# Fitting a Minibinder to a PIN-Family Toxin

An arginine stands out on the target's surface, a long, positively charged side chain ringed by small and greasy neighbours. The target is the PIN-family toxin component of a toxin-antitoxin system from an Omnitrophica bacterium, and the sequence shown may be one domain of it. The binder is a small helical protein of 85 residues.

Target sequence: MRIVCDTNVIVSGLLFGGKARDILSRIARGQITNHTSRILLSELEEVLSRPKFGLQPEQAIHLISLVRETFDIVHPKQSVSAVRADPDDGEVVAVAIESGSEYIVSGDNHLLDLKNWDQISILPPAEFLWKIGE

Starting binder: SEEERAERRRAVQRSLSGFLIKMERLLYKGKIERAIEAFRAFARYYDLDEGEIEEIIEELRRFFRETRDRRALRGLDRLERLLRR

Co-folded model of the target and the binder:
Amino acid sequence: MRIVCDTNVIVSGLLFGGKARDILSRIARGQITNHTSRILLSELEEVLSRPKFGLQPEQAIHLISLVRETFDIVHPKQSVSAVRADPDDGEVVAVAIESGSEYIVSGDNHLLDLKNWDQISILPPAEFLWKIGE
Amino acid sequence: SEEERAERRRAVQRSLSGFLIKMERLLYKGKIERAIEAFRAFARYYDLDEGEIEEIIEELRRFFRETRDRRALRGLDRLERLLRR
């Protein structure tokens, strides 16, 4: 199964647990292949460095290293501009297209309001877990 | 002090989810020596006591039982034995 999690789902799973952590655990065990890009990894690194999370720099580095070892990196050739309200959501869709992903997992209303992009279903974490056989 | 212990617990909690994911990946892939190194480094960094270590091992065991991951369970059993040395 091939998917793309948005940055906030990844942060939630790495730092807070819950449904997002359950998804990351399935990825870590090879049951699901999550895809990312250099742009999305740069965004994750920036978010993890924010003072409100209280991470020491070495902790943030270890989390990024874990993600680089666990996710598949793809390189979209073209951006997706159809998500006009938030350009960062376009990168998530571009990664999903390039990787042949079946799902985008996001809590972002801009992405969720699309419901799908061609054959790619866009779902929040709890609904995604329920759909794949809970 | 109480304040120092409380701050340590918060720091552990912030790192625990990511650490558990790392352990799950290493044990799933059969990388037992790397898993032992990672667990010992985490335990030393946060000065975990034996009770805290046991709680983390039991959480991993519970997860692998629920997902019926027999390879990871065998790896976890070996890890537990080697950590007690």

That arginine is the target's Arg21. In the starting design, four binder residues meet it: Leu20 and Ile21 pack against it, while Glu24 and Glu59 form salt bridges with it. Around it, the target offers greasy patches at Leu14, Leu24 and Leu66, and a second arginine, Arg29. Each step below makes one replacement in the running best, which at first is the starting design. Structures and outcomes alike are computed, not measured: a model predicts each interface and judges binding from it.

## 1. R25V on helix 1

Arg25 sits on the binder's first helix. Is R25V expected to keep, gain or lose binding to the target?

It is likely to lose binding, so the running best stays as it is. Arg25 hydrogen-bonds to the backbone of the target's Ala28 and Glu69 and packs on Ala28 and Thr70. Valine is shorter and uncharged, so it cannot make those hydrogen bonds. The model finds no reliable pose for the variant, so its own contacts cannot be read, and how much the missing bonds matter stays open.

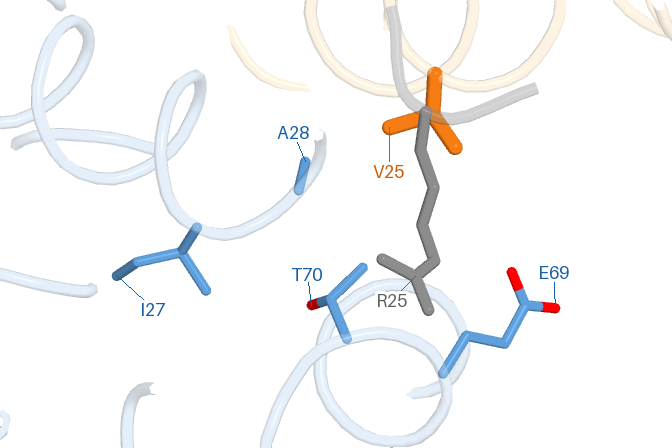
R25V in close-up, with the old side chain in gray, the new one in orange and the target's Ile27, Ala28, Glu69 and Thr70 in blue. In every panel, a dashed line is a polar contact in that particular model; some don't hold up in repeat predictions, and the text doesn't count them.

## 2. L20K on helix 1

Leu20 lies on the same helix, against the target's Arg21. Is the L20K variant worse at binding than the running best?

Yes, it is predicted to be worse, and it is set aside. Leucine gives Arg21 a greasy surface to lie on. Lysine brings a positive charge towards another positive charge, and that repulsion probably hurts. No trustworthy pose emerges to confirm it.

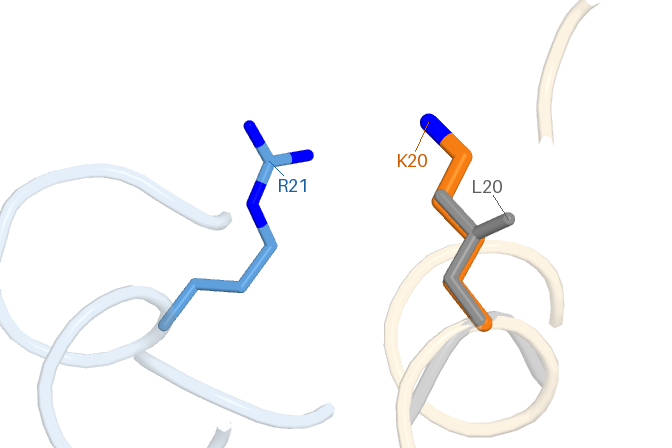
L20K in close-up, beside the target's Arg21.

## 3. I21T on helix 1

Ile21 faces the target's Leu14, Arg21, Leu24 and Leu66. Rank I21T against the running best: which binds more strongly?

The running best does, by prediction, and it remains in place. Isoleucine packs on all four of those residues. Threonine is smaller and carries a polar hydroxyl, so it likely makes a poorer partner for the leucines. The variant's placement is too uncertain to show what replaces the old contacts.

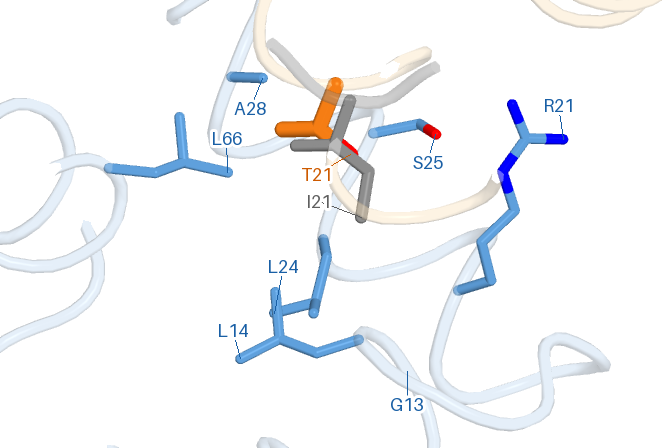
I21T laid onto the earlier design's pose, near the target's Leu14, Arg21, Leu24 and Leu66.

## 4. Y28L on helix 1

Tyr28 reaches the target's Arg29. For binding, is Y28L an upgrade or a downgrade?

A downgrade, according to the model, so tyrosine stays. Its side chain packs on Arg29 and also hydrogen-bonds to that residue's backbone. Leucine is greasy but has neither an aromatic ring nor a hydroxyl, so the hydrogen bond must go, which probably contributes to the loss. Again the prediction offers no dependable view of the new interface.

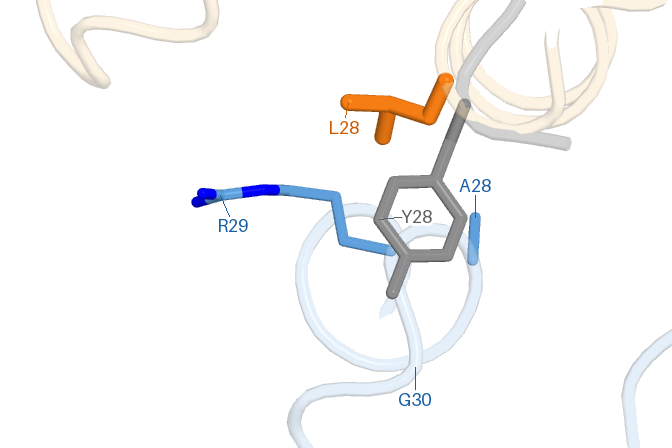
Y28L in close-up, with the target's Ala28, Arg29 and Gly30.

## 5. S17K on helix 1

Ser17 sits close to the target's Gly13 and Leu15. Should S17K go into the affinity-maturation round?

No; it is predicted to undermine binding, and the running best is unchanged. Serine hydrogen-bonds to the backbone of Gly13 and packs on Leu15. Lysine is much longer and charged, and likely too big for a spot that a small side chain fills. The model cannot settle on a pose for it.

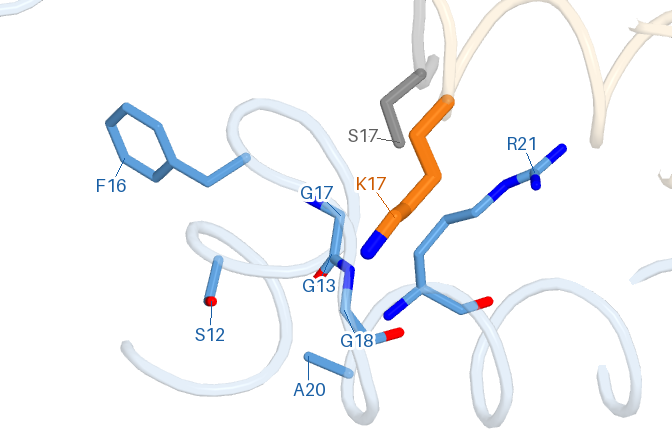
S17K laid onto the earlier design's pose, near the target's Gly13, Phe16 and Arg21.

## 6. G18K on helix 1

Next along the helix is Gly18, whose backbone hydrogen-bonds to the backbone of the target's Leu14. Does G18K keep, gain or lose binding?

It is expected to lose binding, and glycine is retained. Glycine has no side chain, which lets the two backbones come close. Any side chain here adds bulk between them, and lysine's is long, so crowding is a likely cause. Whether the backbone bond survives is unknown, since the variant yields no firm pose.

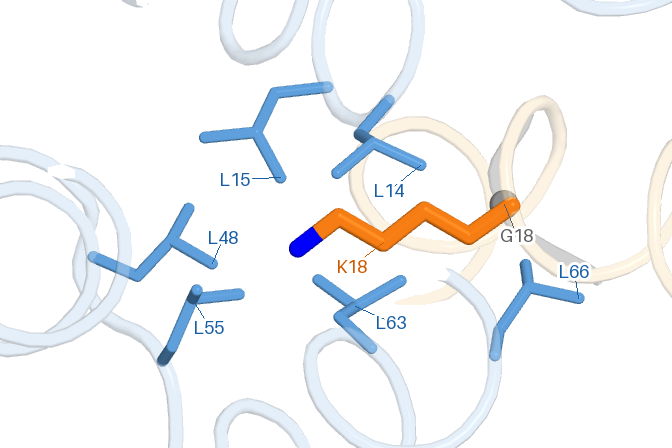
G18K laid onto the earlier design's pose, near the target's Leu14, Leu15, Leu63 and Leu66.

## 7. R25A on helix 1

Back to Arg25, now with a still smaller side chain. Is R25A worse at binding than the running best?

No, the two are predicted to be about equivalent, so the running best is kept. Alanine retains only the packing on the target's Ala28. Elsewhere, binder Tyr45 now packs on Glu58, Tyr46 packs on Gln59, and Thr67 hydrogen-bonds to Arg29, which may offset the loss. Since alanine is tolerated, the missing arginine contacts alone cannot account for valine's poor showing at this position.

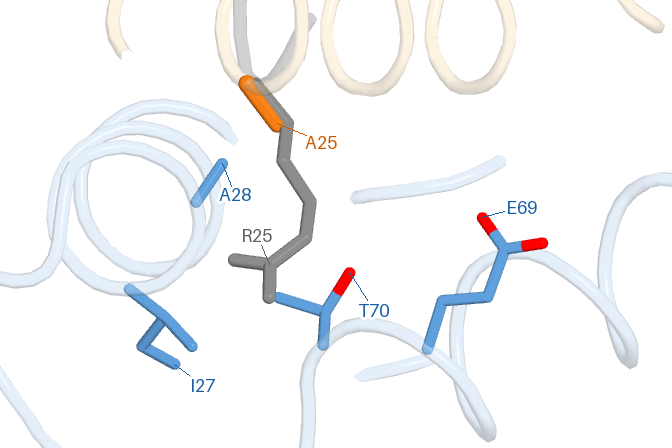
R25A in close-up, with the target's Ile27, Ala28, Glu69 and Thr70.

## 8. D69S in a loop

Asp69 lies in a binder loop at the edge of the interface, only just within reach of the target's Arg29. Rank D69S against the running best: which is stronger?

The variant, by a large predicted margin, and it becomes the running best. The contacts do not explain why: Ser69 touches Arg29 as lightly as Asp69 did. The changes lie elsewhere. Ser17 gains a hydrogen bond to the target's Arg21, and Ile21 and Glu24 now pack on Ser25. In exchange, Leu20 leaves Arg21, Glu24 gives up its salt bridge there, and Arg25 loses its hydrogen bond to the backbone of Ala28.

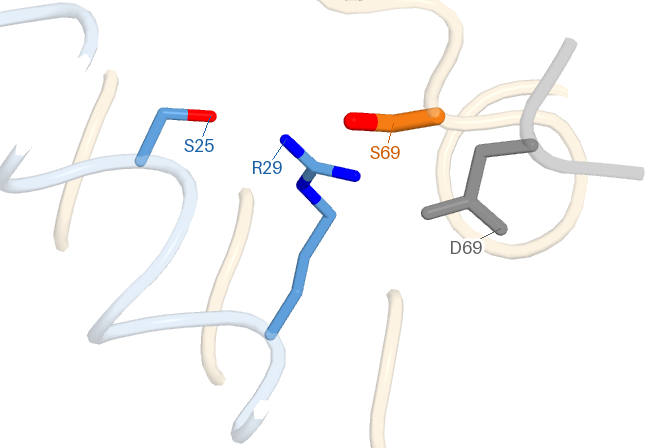
D69S with the old binder laid onto the new pose, near the target's Ser25 and Arg29.

## 9. E24G on helix 1

In the new running best, Glu24 has turned its charge to the target's Arg29. Is E24G an upgrade or a downgrade?

A downgrade, and a large one by prediction, so glutamate stays. Glu24 forms a salt bridge with Arg29, hydrogen-bonds to Ser25 and packs on both. Glycine has no side chain to do any of this, and the loss of the negative charge beside an arginine is a likely reason for the drop. New contacts from Arg25 to the backbone of Ala28, and from Tyr45 to Glu58, do not make up for it.

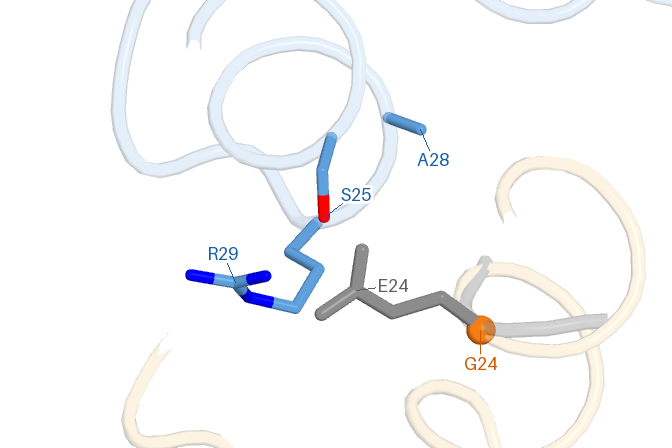
E24G in close-up, with the target's Ser25, Ala28 and Arg29.

## 10. G18M on helix 1

Gly18 comes up again, this time with a greasy replacement. Should G18M go into the affinity-maturation round?

No; it seems to undermine binding badly, in the model's view, and the running best stands. The backbone hydrogen bond to the target's Leu14 survives, and methionine even packs on Leu63. Yet binder Arg14 loses its contacts with Gly54, and Ile21 no longer packs on Leu66. As with lysine, added bulk is the likely problem, and here a greasy side chain fares no better than a charged one.

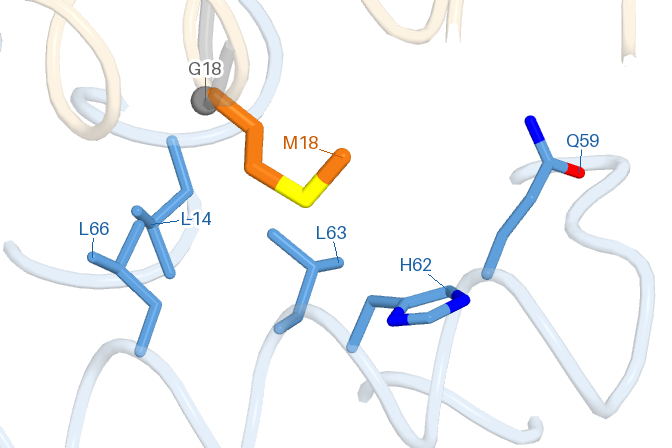
G18M in close-up, with the target's Leu14, Gln59, Leu63 and Leu66.

## 11. R14T on helix 1

Arg14 hydrogen-bonds to the backbone of the target's Gly54 and packs on it. Does R14T keep, gain or lose binding?

It is likely to keep it, with no clear change either way, so the running best is not replaced. Threonine is too short to copy the arginine and packs on the neighbouring Leu55 instead. The Gly54 contacts therefore appear to add little to the predicted binding.

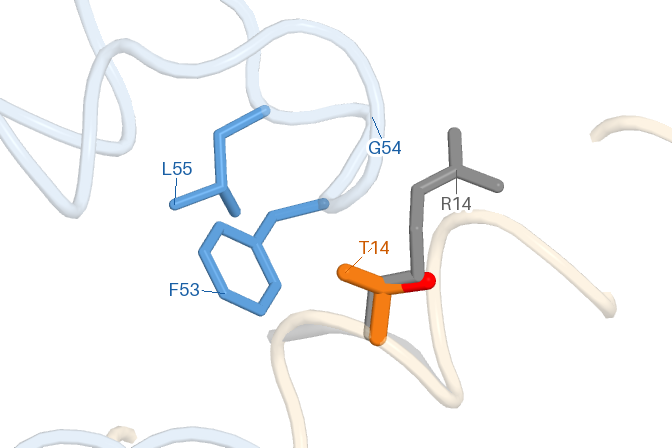
R14T in close-up, with the target's Phe53, Gly54 and Leu55.

## 12. I21E on helix 1

Ile21 now packs on the target's Arg21, Leu24, Ser25 and Leu66. Is I21E, which places a negative charge near that arginine, worse than the running best?

Yes, far worse by prediction, and isoleucine remains. A charge that might attract Arg21 must also sit among leucines, where a greasy side chain is better suited. That fits the earlier loss with threonine, also more polar than isoleucine. The variant's pose is too unsure to show where the glutamate goes.

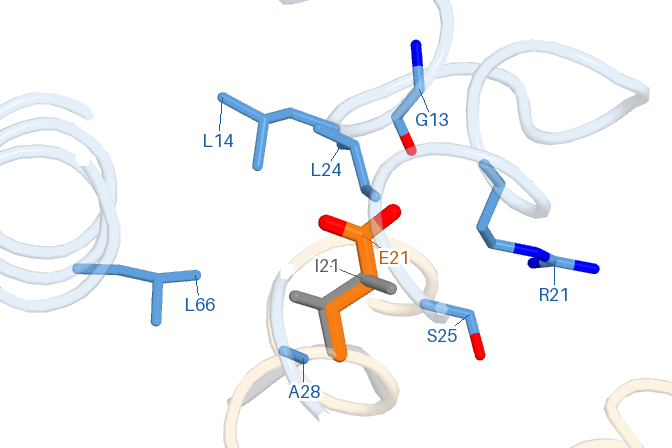
I21E laid onto the earlier design's pose, near the target's Arg21, Leu24, Ser25 and Leu66.

## 13. T67Q on helix 3

Thr67, on the third helix, only grazes the target's Ser25 and Arg29. Rank T67Q against the running best: which binds more strongly?

The variant appears stronger in the prediction, and it is carried forward as the running best. Glutamine hydrogen-bonds to the target's Asp22 and Ser25 and packs on Ser25. It is longer than threonine and still polar, which probably lets it reach partners that threonine misses.

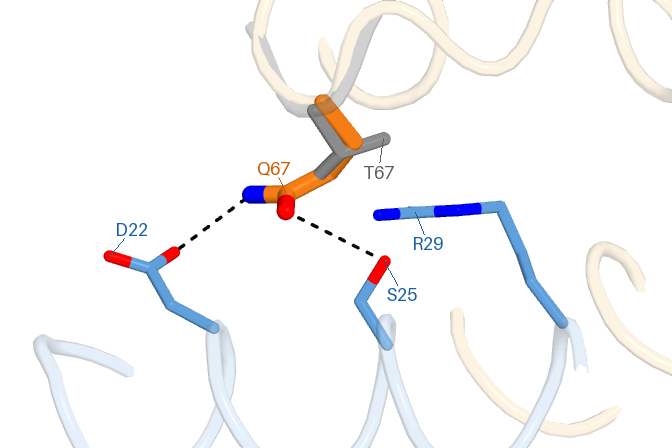
T67Q in close-up, with the target's Asp22, Ser25 and Arg29.

## 14. Y45F on helix 2

Tyr45, on the second helix, packs on the target's Glu58. Removing its hydroxyl gives phenylalanine. Is Y45F an upgrade or a downgrade?

A downgrade, and a large one as modelled, so tyrosine stays. Phenylalanine leaves Glu58 and packs on Gln56 and Gln59. Farther off, Ser17 loses its contacts with Leu15 and Arg21, and Ile21 leaves Ser25, while Leu20, Arg25 and Tyr28 pick up others. The lost hydroxyl may matter near these polar residues, but the contacts do not fully explain so large a drop.

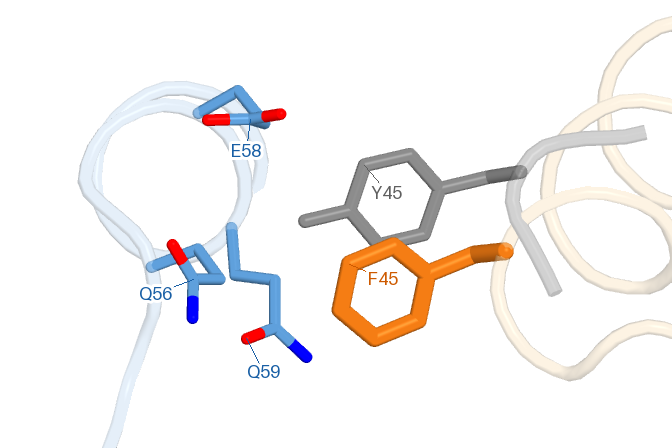
Y45F in close-up, with the target's Gln56, Glu58 and Gln59.

## 15. R25V on helix 1

Valine returns at position 25, now in a changed setting: Arg25 forms a salt bridge with the target's Glu69. Should R25V go into the affinity-maturation round?

No; it is predicted to undermine binding severely, and the running best holds. Arg25 also hydrogen-bonds to Thr70 and to the backbone of Glu69, and valine keeps only some packing on Ala28. Losing the charge opposite Glu69 is a likely part of the cost. Other contacts shift too: Ser17 loses its hydrogen bond to Arg21, while binder Glu80 gains a salt bridge there.

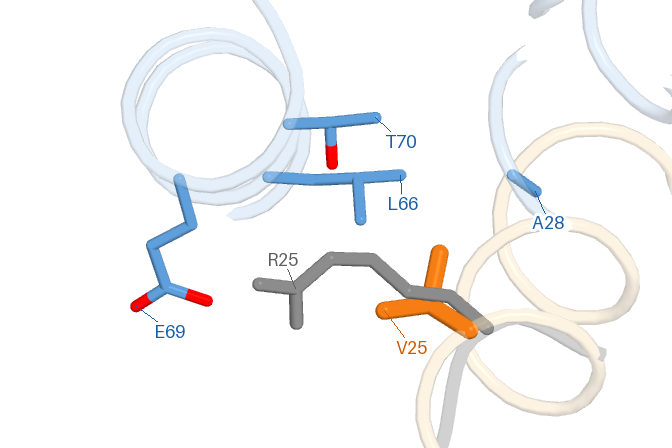
R25V in the later design, with the target's Ala28, Leu66, Glu69 and Thr70.

## 16. R14K on helix 1

Position 14 is tried once more, with the positive charge preserved. Is R14K expected to keep, gain or lose binding?

To keep it, roughly, so the running best is unchanged. Lysine gives up the arginine's hydrogen bond to the backbone of Gly54 and rests only lightly near Phe53, Gly54 and Leu55. Binder Ser15 also loses its hydrogen bond to Gln59. As with threonine, the prediction hardly responds.

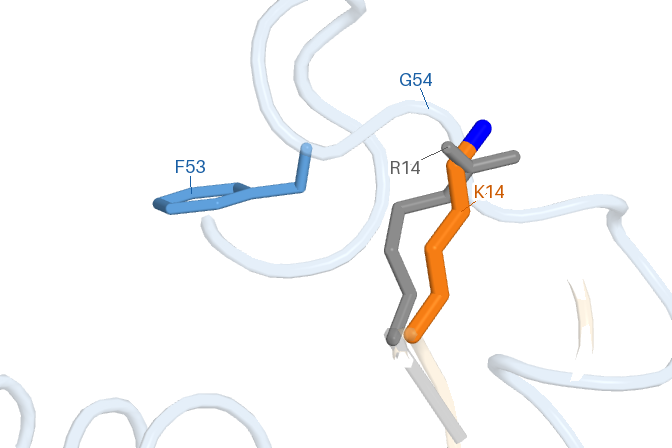
R14K in close-up, with the target's Phe53 and Gly54.

## 17. I53V on helix 3

Ile53 is on the third helix and has no steady contact with the target. Is I53V, a slightly smaller greasy side chain, worse than the running best?

Yes, far worse by prediction, and isoleucine is kept. Neither side chain meets the target, so direct contacts cannot explain it. The interface shifts at a distance: Ser17 loses its contacts with Leu15 and Arg21, and Glu24 stops packing on Arg29, while Leu20 and Glu80 gain contacts with Arg21.

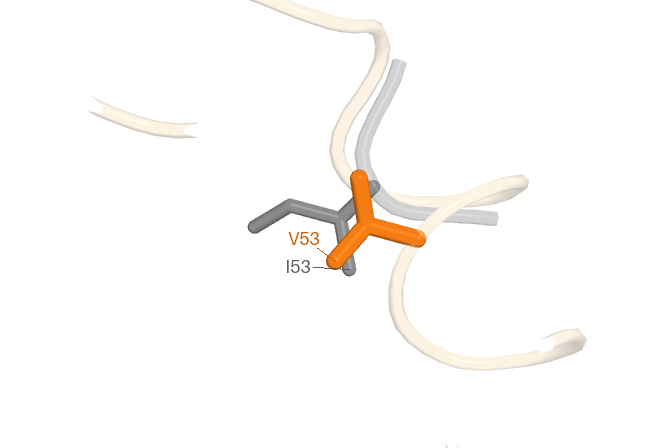
I53V with the old binder laid onto the new pose, where no target residue is close enough to be drawn.

## The final design

The running best now carries two replacements, D69S and T67Q, and is predicted to bind far better than the starting design.

Final binder: SEEERAERRRAVQRSLSGFLIKMERLLYKGKIERAIEAFRAFARYYDLDEGEIEEIIEELRRFFREQRSRRALRGLDRLERLLRR

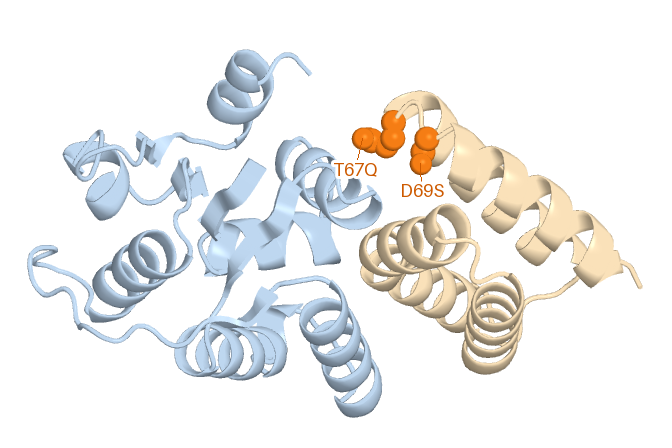
The whole final complex, with the target in pale blue, the binder in pale orange and the side chains that differ from the start as orange spheres.

## What this target wants from a binder

The predictions favor a first helix that carries most of the interface. Position 21 wants a greasy side chain among the target's leucines; threonine and glutamate both fare worse. Position 18 wants glycine, since both larger side chains tried there lose. Position 17 suits small serine better than lysine, and position 20 is a poor place for a positive charge beside Arg21.

Polar groups pay where they have a partner. The predictions favor glutamate at 24, facing Arg29, and tyrosine rather than leucine at 28. Arginine at 25 depends on its setting: alanine matches it in the starting design, but valine loses in both designs tested. Position 14 is forgiving.

On the other helices, glutamine at 67 is favored for reaching Asp22 and Ser25, and tyrosine at 45 is favored over phenylalanine. Serine at 69 and isoleucine at 53 are also favored, for reasons the contacts do not show. Ser17's hydrogen bond to Arg21 appears with D69S and vanishes in three of the large losses, so it may mark a good fit, though that is a pattern and not a proven cause. What to avoid is bulk at 18, charge or polarity at 21, and the assumption that a residue far from the target is free to change.